Edits to a minibinder against bacterial PhnB

The target is the bacterial protein PhnB, or possibly one domain of it. The binding site combines a C-terminal helix, several strands and the neighbouring loops, and the binder is a helical miniprotein of 91 residues. All structures and binding effects described here are computed predictions, not measurements.

Target sequence: MVDPIPPGQHSLTAYLAVEDARSAIRFYVDAFGAVELYVGESPSGRIDHAELRIGDSSLVLVEPSEGNPLLPAAQPGTSVGLRLYLADVDAVHAEAVRLGARAFSPVKDLFYGDRSGTIVDPFGHVWILCTRTENLTLEEIQERARKLYGG

Starting binder sequence: GRVIREFRRRFKRAARRFVRIIERVKDKELLYAFLDQFDMAHEQFKQLLRRLREAEAAGDERAERRTERRLERFFEDLEEMLDAREEEVKR

Modelled complex:
Amino acid sequence: MVDPIPPGQHSLTAYLAVEDARSAIRFYVDAFGAVELYVGESPSGRIDHAELRIGDSSLVLVEPSEGNPLLPAAQPGTSVGLRLYLADVDAVHAEAVRLGARAFSPVKDLFYGDRSGTIVDPFGHVWILCTRTENLTLEEIQERARKLYGG
Amino acid sequence: GRVIREFRRRFKRAARRFVRIIERVKDKELLYAFLDQFDMAHEQFKQLLRRLREAEAAGDERAERRTERRLERFFEDLEEMLDAREEEVKR
């Protein structure tokens, strides 16, 4: 019996187009602790395909090629944001910025129990970086929202 | 000045309405989805308001008017979102 969703695969995997996949691999390894699983080169020496592991998830990188609908992130923005849960959002956000990312927002505590900050990486892709810091009940979140916004 | 204070008051009213809506949410995963959506709106509002303050400080009347129009469109979208969320919790 074939398993239509193979064990060890996820139902969704992000594919990101980047102009310079070698530099992107280095950035994601150094900033996000990504693990390089596979790097495929074309005969021309371009990277056709690279697969990285970040935490429990996969990320695929491709360089632009003829006929491929995946394009590098456009400035001033892109149509996709990637949320990444991490053990230490402060360390990762700071390291990403040191390595050339732009901080779109600083790391801050959100009232519903996440600590979060958003970066734009050097290749234009948007990462919403998060650490869950509190496991709040529905009622606790509702109470905090009332205090913050309610009259 | 006065225009910025009016937009802040309008956002505060929207936030109070949002609180009333989420008071009715019974599903924690739905609550997180609503919270994420509203947080994104709040960040967008802060960005637009910062741009308006910068344009006022620079005396750049074209940028002021452009940013005010963006804020009006932002509130139209926010109010439509709140309408939709309110209908969802009524069902």

Initially, the binder's first helix lies along target residues Ala145 to Gly150, while its second runs from target Leu138 across Phe111 and Tyr112 to Phe104. Each design is made from, and compared with, the current lead, beginning with this starting binder. Edits always refer to binder residues.

Design 1, Leu35Ala, is predicted to be beneficial and becomes the current lead. Alanine keeps the leucine's contacts with target Phe111 and Tyr112. Binder Phe18 gains packing against target Phe111 and Tyr149, and binder Asp36 a hydrogen bond to target Tyr112, although binder Val19 loses target Ala145. The smaller side chain probably lets the helices settle closer to these rings.

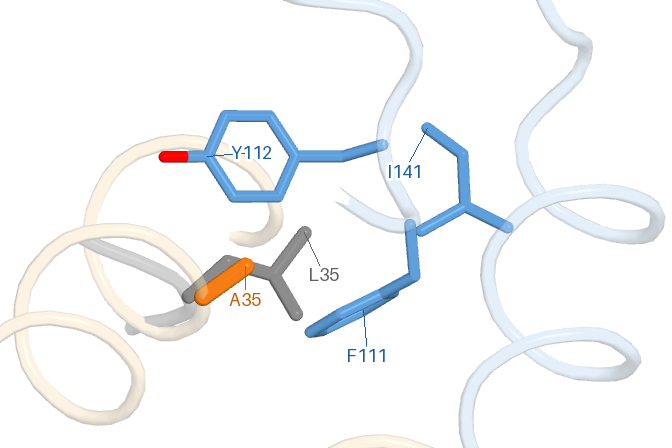
Leu35Ala beside target Phe111, Tyr112 and Ile141, with the old side chain in gray, the new one in orange and target residues in blue. These views use one predicted model apiece and draw its polar contacts as dashes; a bond that most other predictions lack is treated as absent in the text.

Design 2, Lys28Ile, is predicted to be neutral and is not kept. The lysine's hydrogen bond to the backbone of target Leu136 gives way to packing against target Thr137, Leu138 and Ile141. Nonpolar contact may roughly repay the lost bond.

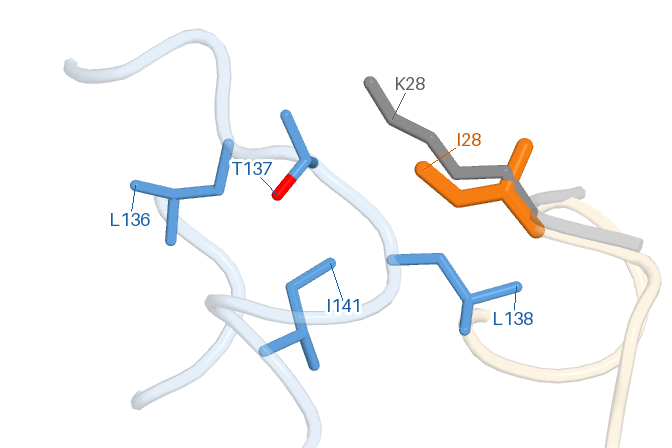
Lys28Ile with target Leu136, Thr137, Leu138 and Ile141.

Design 3, Asp36Phe/Asp39Glu, is more likely to bind, by the model, and becomes the current lead. Binder position 36 trades its hydrogen bond to target Tyr112 for packing on target Ile128. Position 39 gives up a salt bridge with target Lys108 but keeps target Leu110, and the longer glutamate also packs against target Phe111 and Tyr149, hydrogen bonding to the latter. Added nonpolar contact and longer reach are both plausible causes, and their shares cannot be separated.

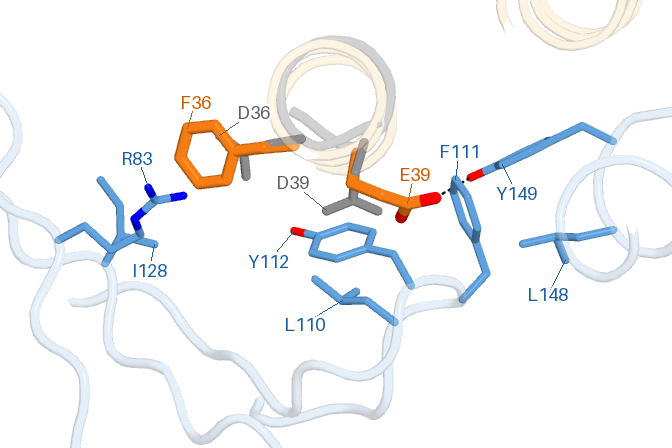
Asp36Phe/Asp39Glu with target residues including Leu110, Phe111, Tyr112, Ile128 and Tyr149.

Design 4, Asp27Tyr/Ala35Trp, is predicted to be strongly deleterious and is discarded. Binder position 27 only grazes target Leu138, before and after. Tryptophan still contacts target Phe111 and Tyr112, but binder Phe18 loses target Phe111 and Tyr149, and binder Val19 loses target Arg146, despite new contacts from binder Glu23 and Lys28. Crowding at position 35 would fit the earlier gain from alanine, though the tryptophan is not tested alone.

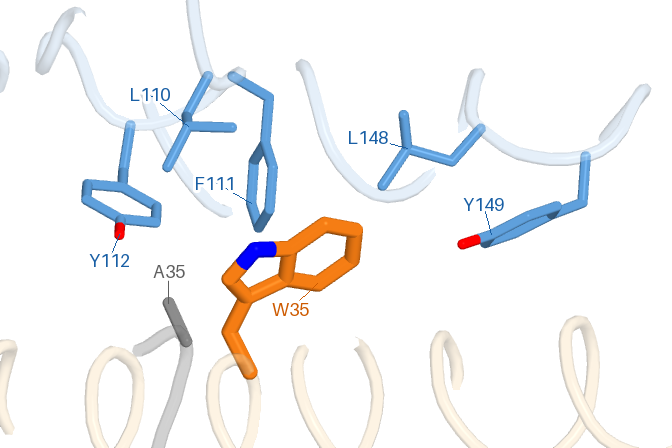
Ala35Trp with target residues including Phe111, Tyr112 and Tyr149.

For design 5, Arg16Glu/Lys46Leu, the prediction is neutral, and the current lead stands. Binder position 16 shifts its contact from target Gly150 to Gly151. Leucine at 46 removes a positive charge near target Lys108 and makes little contact itself. Relieving that apparent repulsion brings no net predicted gain in this pairing.

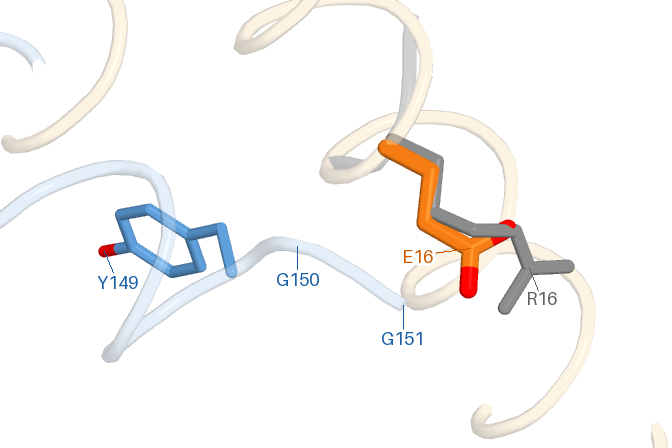
Arg16Glu near target Tyr149, Gly150 and Gly151.

Design 6, Glu23Gln/Lys26Leu, is about as likely to bind as the current lead, by the model, and is set aside. Binder position 23 loses its salt bridge with target Arg146, but glutamine packs against that arginine and hydrogen bonds to it and to the backbone of target Gln142, perhaps compensating. Binder Ile22 gains contact with target Ala145, while position 26 remains at the fringe of target Leu138.

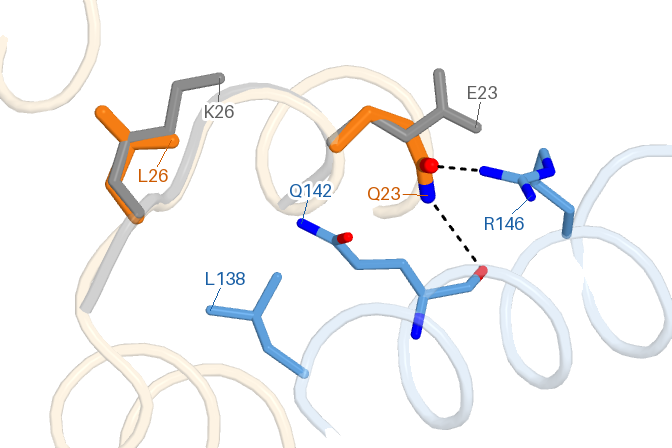
Glu23Gln/Lys26Leu with target Leu138, Gln142 and Arg146.

Design 7, Lys12Glu/Arg16Lys, is predicted to be neutral and is not adopted. Binder position 12 loses a faint contact with target Gly151, and lysine at 16 rests on target Gly150 as arginine did. The target's tail appears fairly indifferent to these side chains.

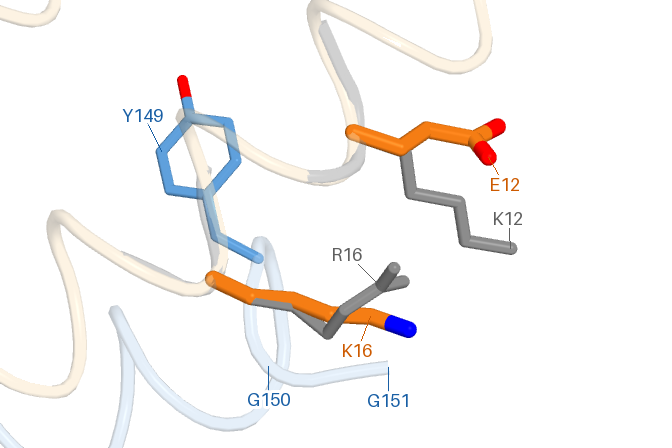
Lys12Glu/Arg16Lys near target Tyr149, Gly150 and Gly151.

Design 8, Lys28His/Ala35Glu, is far less likely to bind, by the model, and is discarded. In the current lead, binder Lys28 bonds to the backbone of target Leu136, and binder Ala35 sits against target Phe111 and Tyr112. The edited binder cannot be placed reliably, so its contacts are unknown. Since position 28 tolerates isoleucine, a larger, charged group against the aromatic rings is the likelier cause, but histidine may contribute.

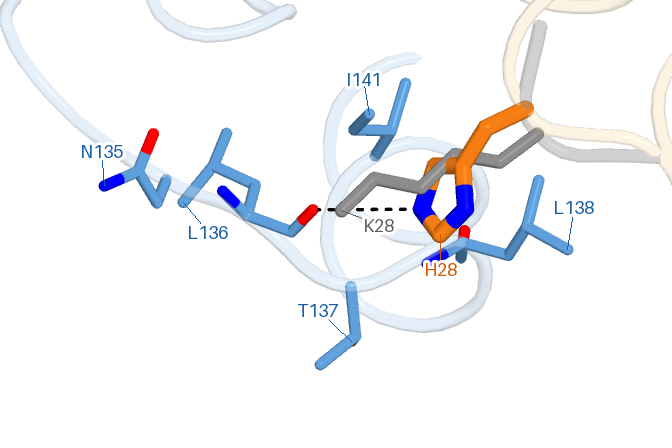
Lys28His with target residues including Leu136, Thr137, Leu138 and Ile141.

Design 9, Phe18Ile, is predicted to be deleterious and is not kept. Isoleucine retains target Tyr149 but loses target Phe111. Binder Ile22 picks up target Phe111, Gln142 and Ala145, yet binder Phe38 and Glu39 both lose target Tyr149, including the glutamate's hydrogen bond. The phenyl ring seems to support packing around that tyrosine in a way the shorter, branched side chain cannot.

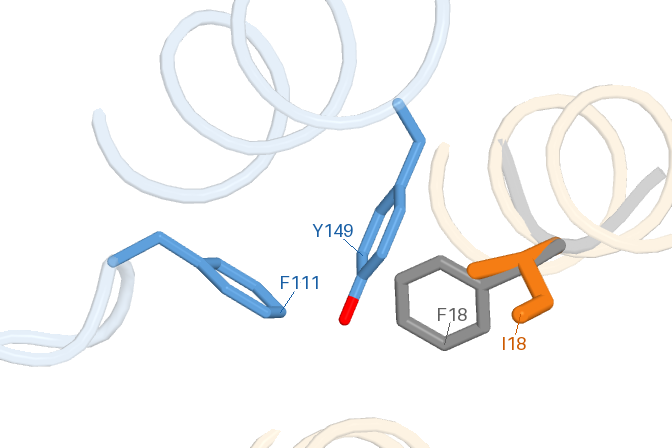
Phe18Ile with target Phe111 and Tyr149.

With design 10, Glu23Phe/Asp27Glu, predicted binding is essentially unchanged, and the current lead stays. Phenylalanine replaces the salt bridge to target Arg146 with packing on target Gln142 and Arg146, while binder position 27 still just brushes target Leu138. As with glutamine, other contacts appear able to stand in for the charge pair.

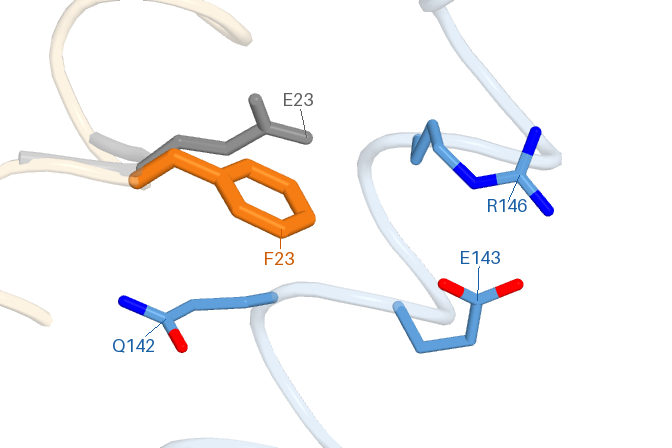
Glu23Phe with target Gln142, Glu143 and Arg146.

Design 11, Phe38Val/His42Met, is less likely to bind, by the model, and is dropped. Both original side chains pack against target Tyr149, and the histidine also hydrogen bonds to it. Valine makes no stable target contact, and methionine keeps only the packing. Binder Glu39 also stops packing on the tyrosine, while binder Ile22 gains target Ala145. A less enclosed Tyr149 probably explains the result, with neither edit singled out.

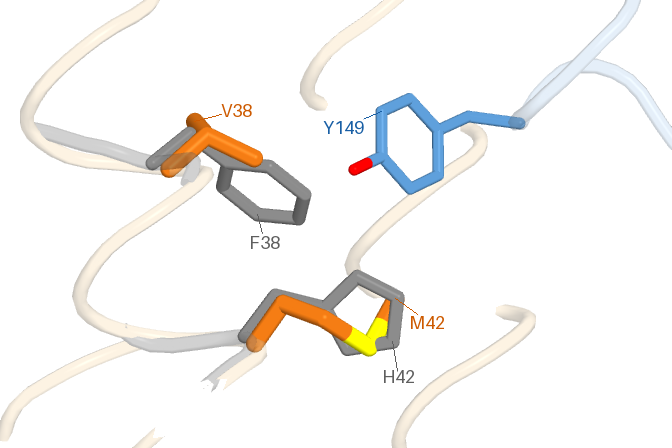
Phe38Val/His42Met with target Tyr149.

Design 12, Ile22Val, is predicted to be neutral and is not carried forward. Binder position 22 hydrogen bonds to target Gln142 through its backbone in both cases, which may be why a slightly shorter side chain matters little.

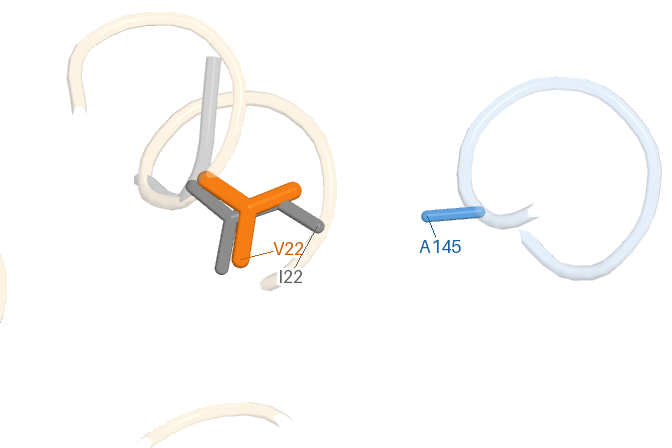
Ile22Val beside target Ala145.

Design 13, Gln44Ala, leaves the modelled likelihood of binding about the same, so the current lead remains. Neither side chain contacts the target consistently, leaving little to lose. Elsewhere, binder Arg16 gains a hydrogen bond to the backbone of target Gly151, without evident benefit.

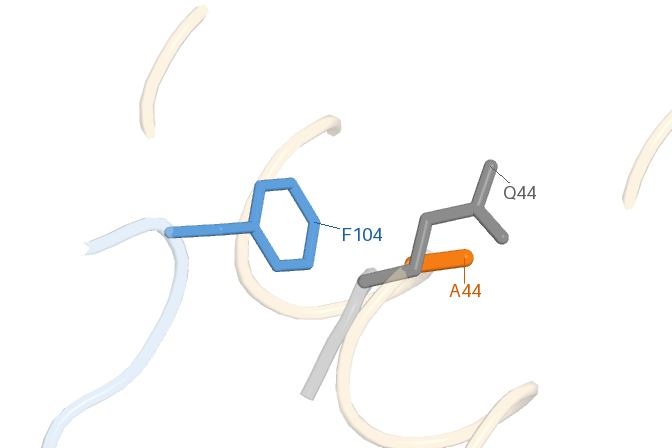
Gln44Ala near target Phe104.

Design 14, Lys12Glu/Phe18Tyr, is predicted to be deleterious and is set aside. Binder position 12 again loses its faint contact with target Gly151, and tyrosine packs against target Phe111 and Tyr149 just as phenylalanine does. The contacts do not explain the decline. Lys12Glu is tolerated in design 7, so suspicion falls on the added hydroxyl, which may be costly to bury.

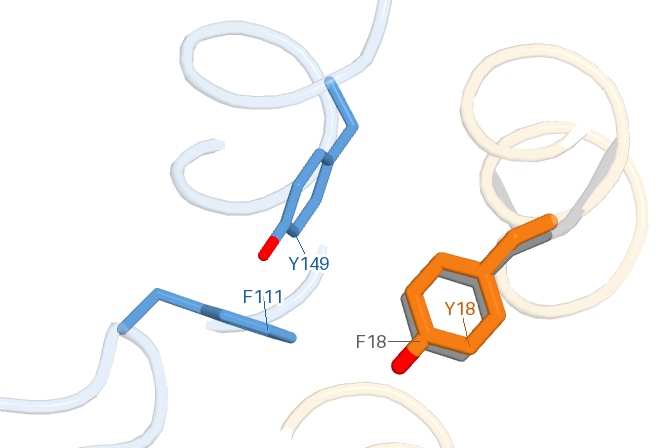
Phe18Tyr with target Phe111 and Tyr149.

Design 15, Val19Asn/Glu39Asp, is less likely to bind, by the model, and is not kept. Asparagine swaps the valine's packing on target Arg146 for a hydrogen bond to its backbone, keeps target Tyr149 and adds target Gly150. Aspartate retains target Leu110 and restores the salt bridge with target Lys108, but no longer reaches target Phe111 or Tyr149. Binder His42 also loses its packing on that tyrosine. The new polar contacts seem a poor exchange, though either edit could be responsible.

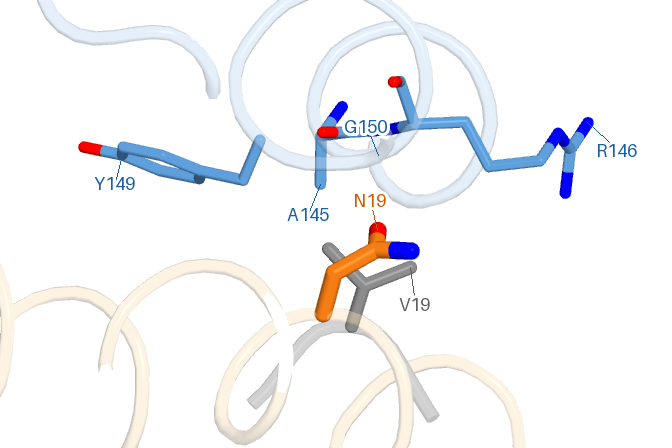
Val19Asn with target Ala145, Arg146, Tyr149 and Gly150.

Design 16, Met40Arg/Gln44Val, is predicted to be beneficial and becomes the current lead. Neither original residue has a lasting target contact, whereas arginine packs on target Ile128 and valine on target Phe104. Binder Glu43 exchanges its salt bridge with target Lys108 for hydrogen bonds to target Ser105 and Thr118, and binder Phe18 loses target Tyr149. The gain may come from wider coverage of the strands, with the arginine's long aliphatic stem and the valine supplying nonpolar surface. Neither edit is isolated.

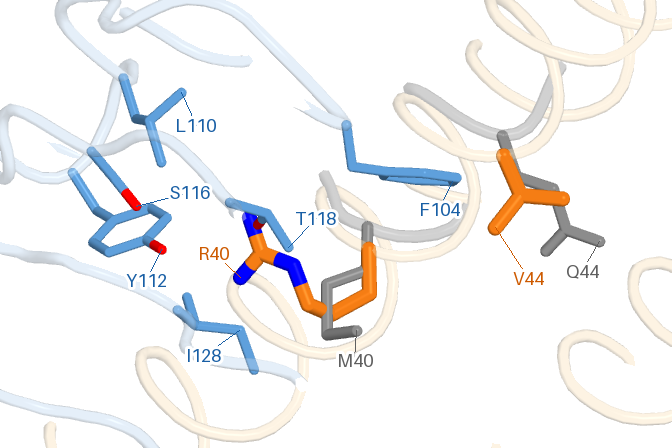
Met40Arg/Gln44Val with target residues including Phe104, Thr118 and Ile128.

The best design overall is design 16, which carries Leu35Ala/Asp36Phe/Asp39Glu/Met40Arg/Gln44Val. By the model, it is far more likely to bind than the starting binder, and its interface is predicted with confidence.

Final binder sequence: GRVIREFRRRFKRAARRFVRIIERVKDKELLYAFAFQFERAHEVFKQLLRRLREAEAAGDERAERRTERRLERFFEDLEEMLDAREEEVKR

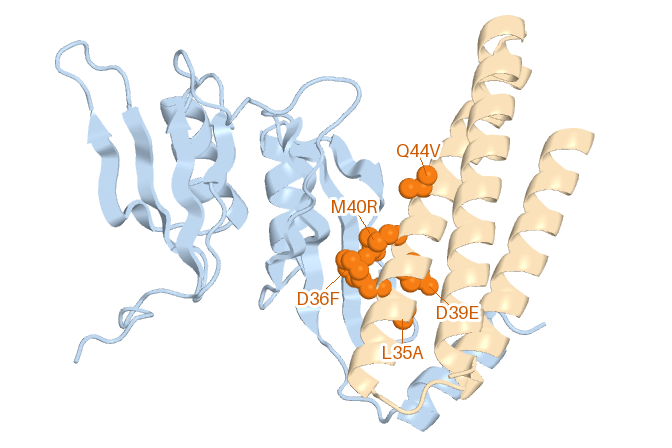
The final complex, with the target in pale blue, the binder in pale orange and side chains that differ from the start as orange spheres.

The predictions favor a binder that fits closely around target Phe111, Tyr112 and Tyr149. The clearest preferences, each supported by a single edit, are a small alanine at binder position 35 and phenylalanine at 18. Paired edits support surrounding target Tyr149 with nonpolar binder Val19 and Phe38, together with Glu39 and His42, which both pack against it and hydrogen bond to it. On the strands, they favor binder Phe36 and Arg40 over target Ile128 and Val44 over target Phe104, with binder Glu43 bonding to target Ser105 and Thr118.

Binder positions 12, 16, 22, 23, 26 and 46 tolerate the replacements tried, as do 27 with glutamate and 28 with isoleucine, and the salt bridges to target Lys108 and Arg146 appear replaceable. The predictions argue against bulk or charge at binder position 35, isoleucine or tyrosine at 18, and edits that strip packing and hydrogen bonds from target Tyr149.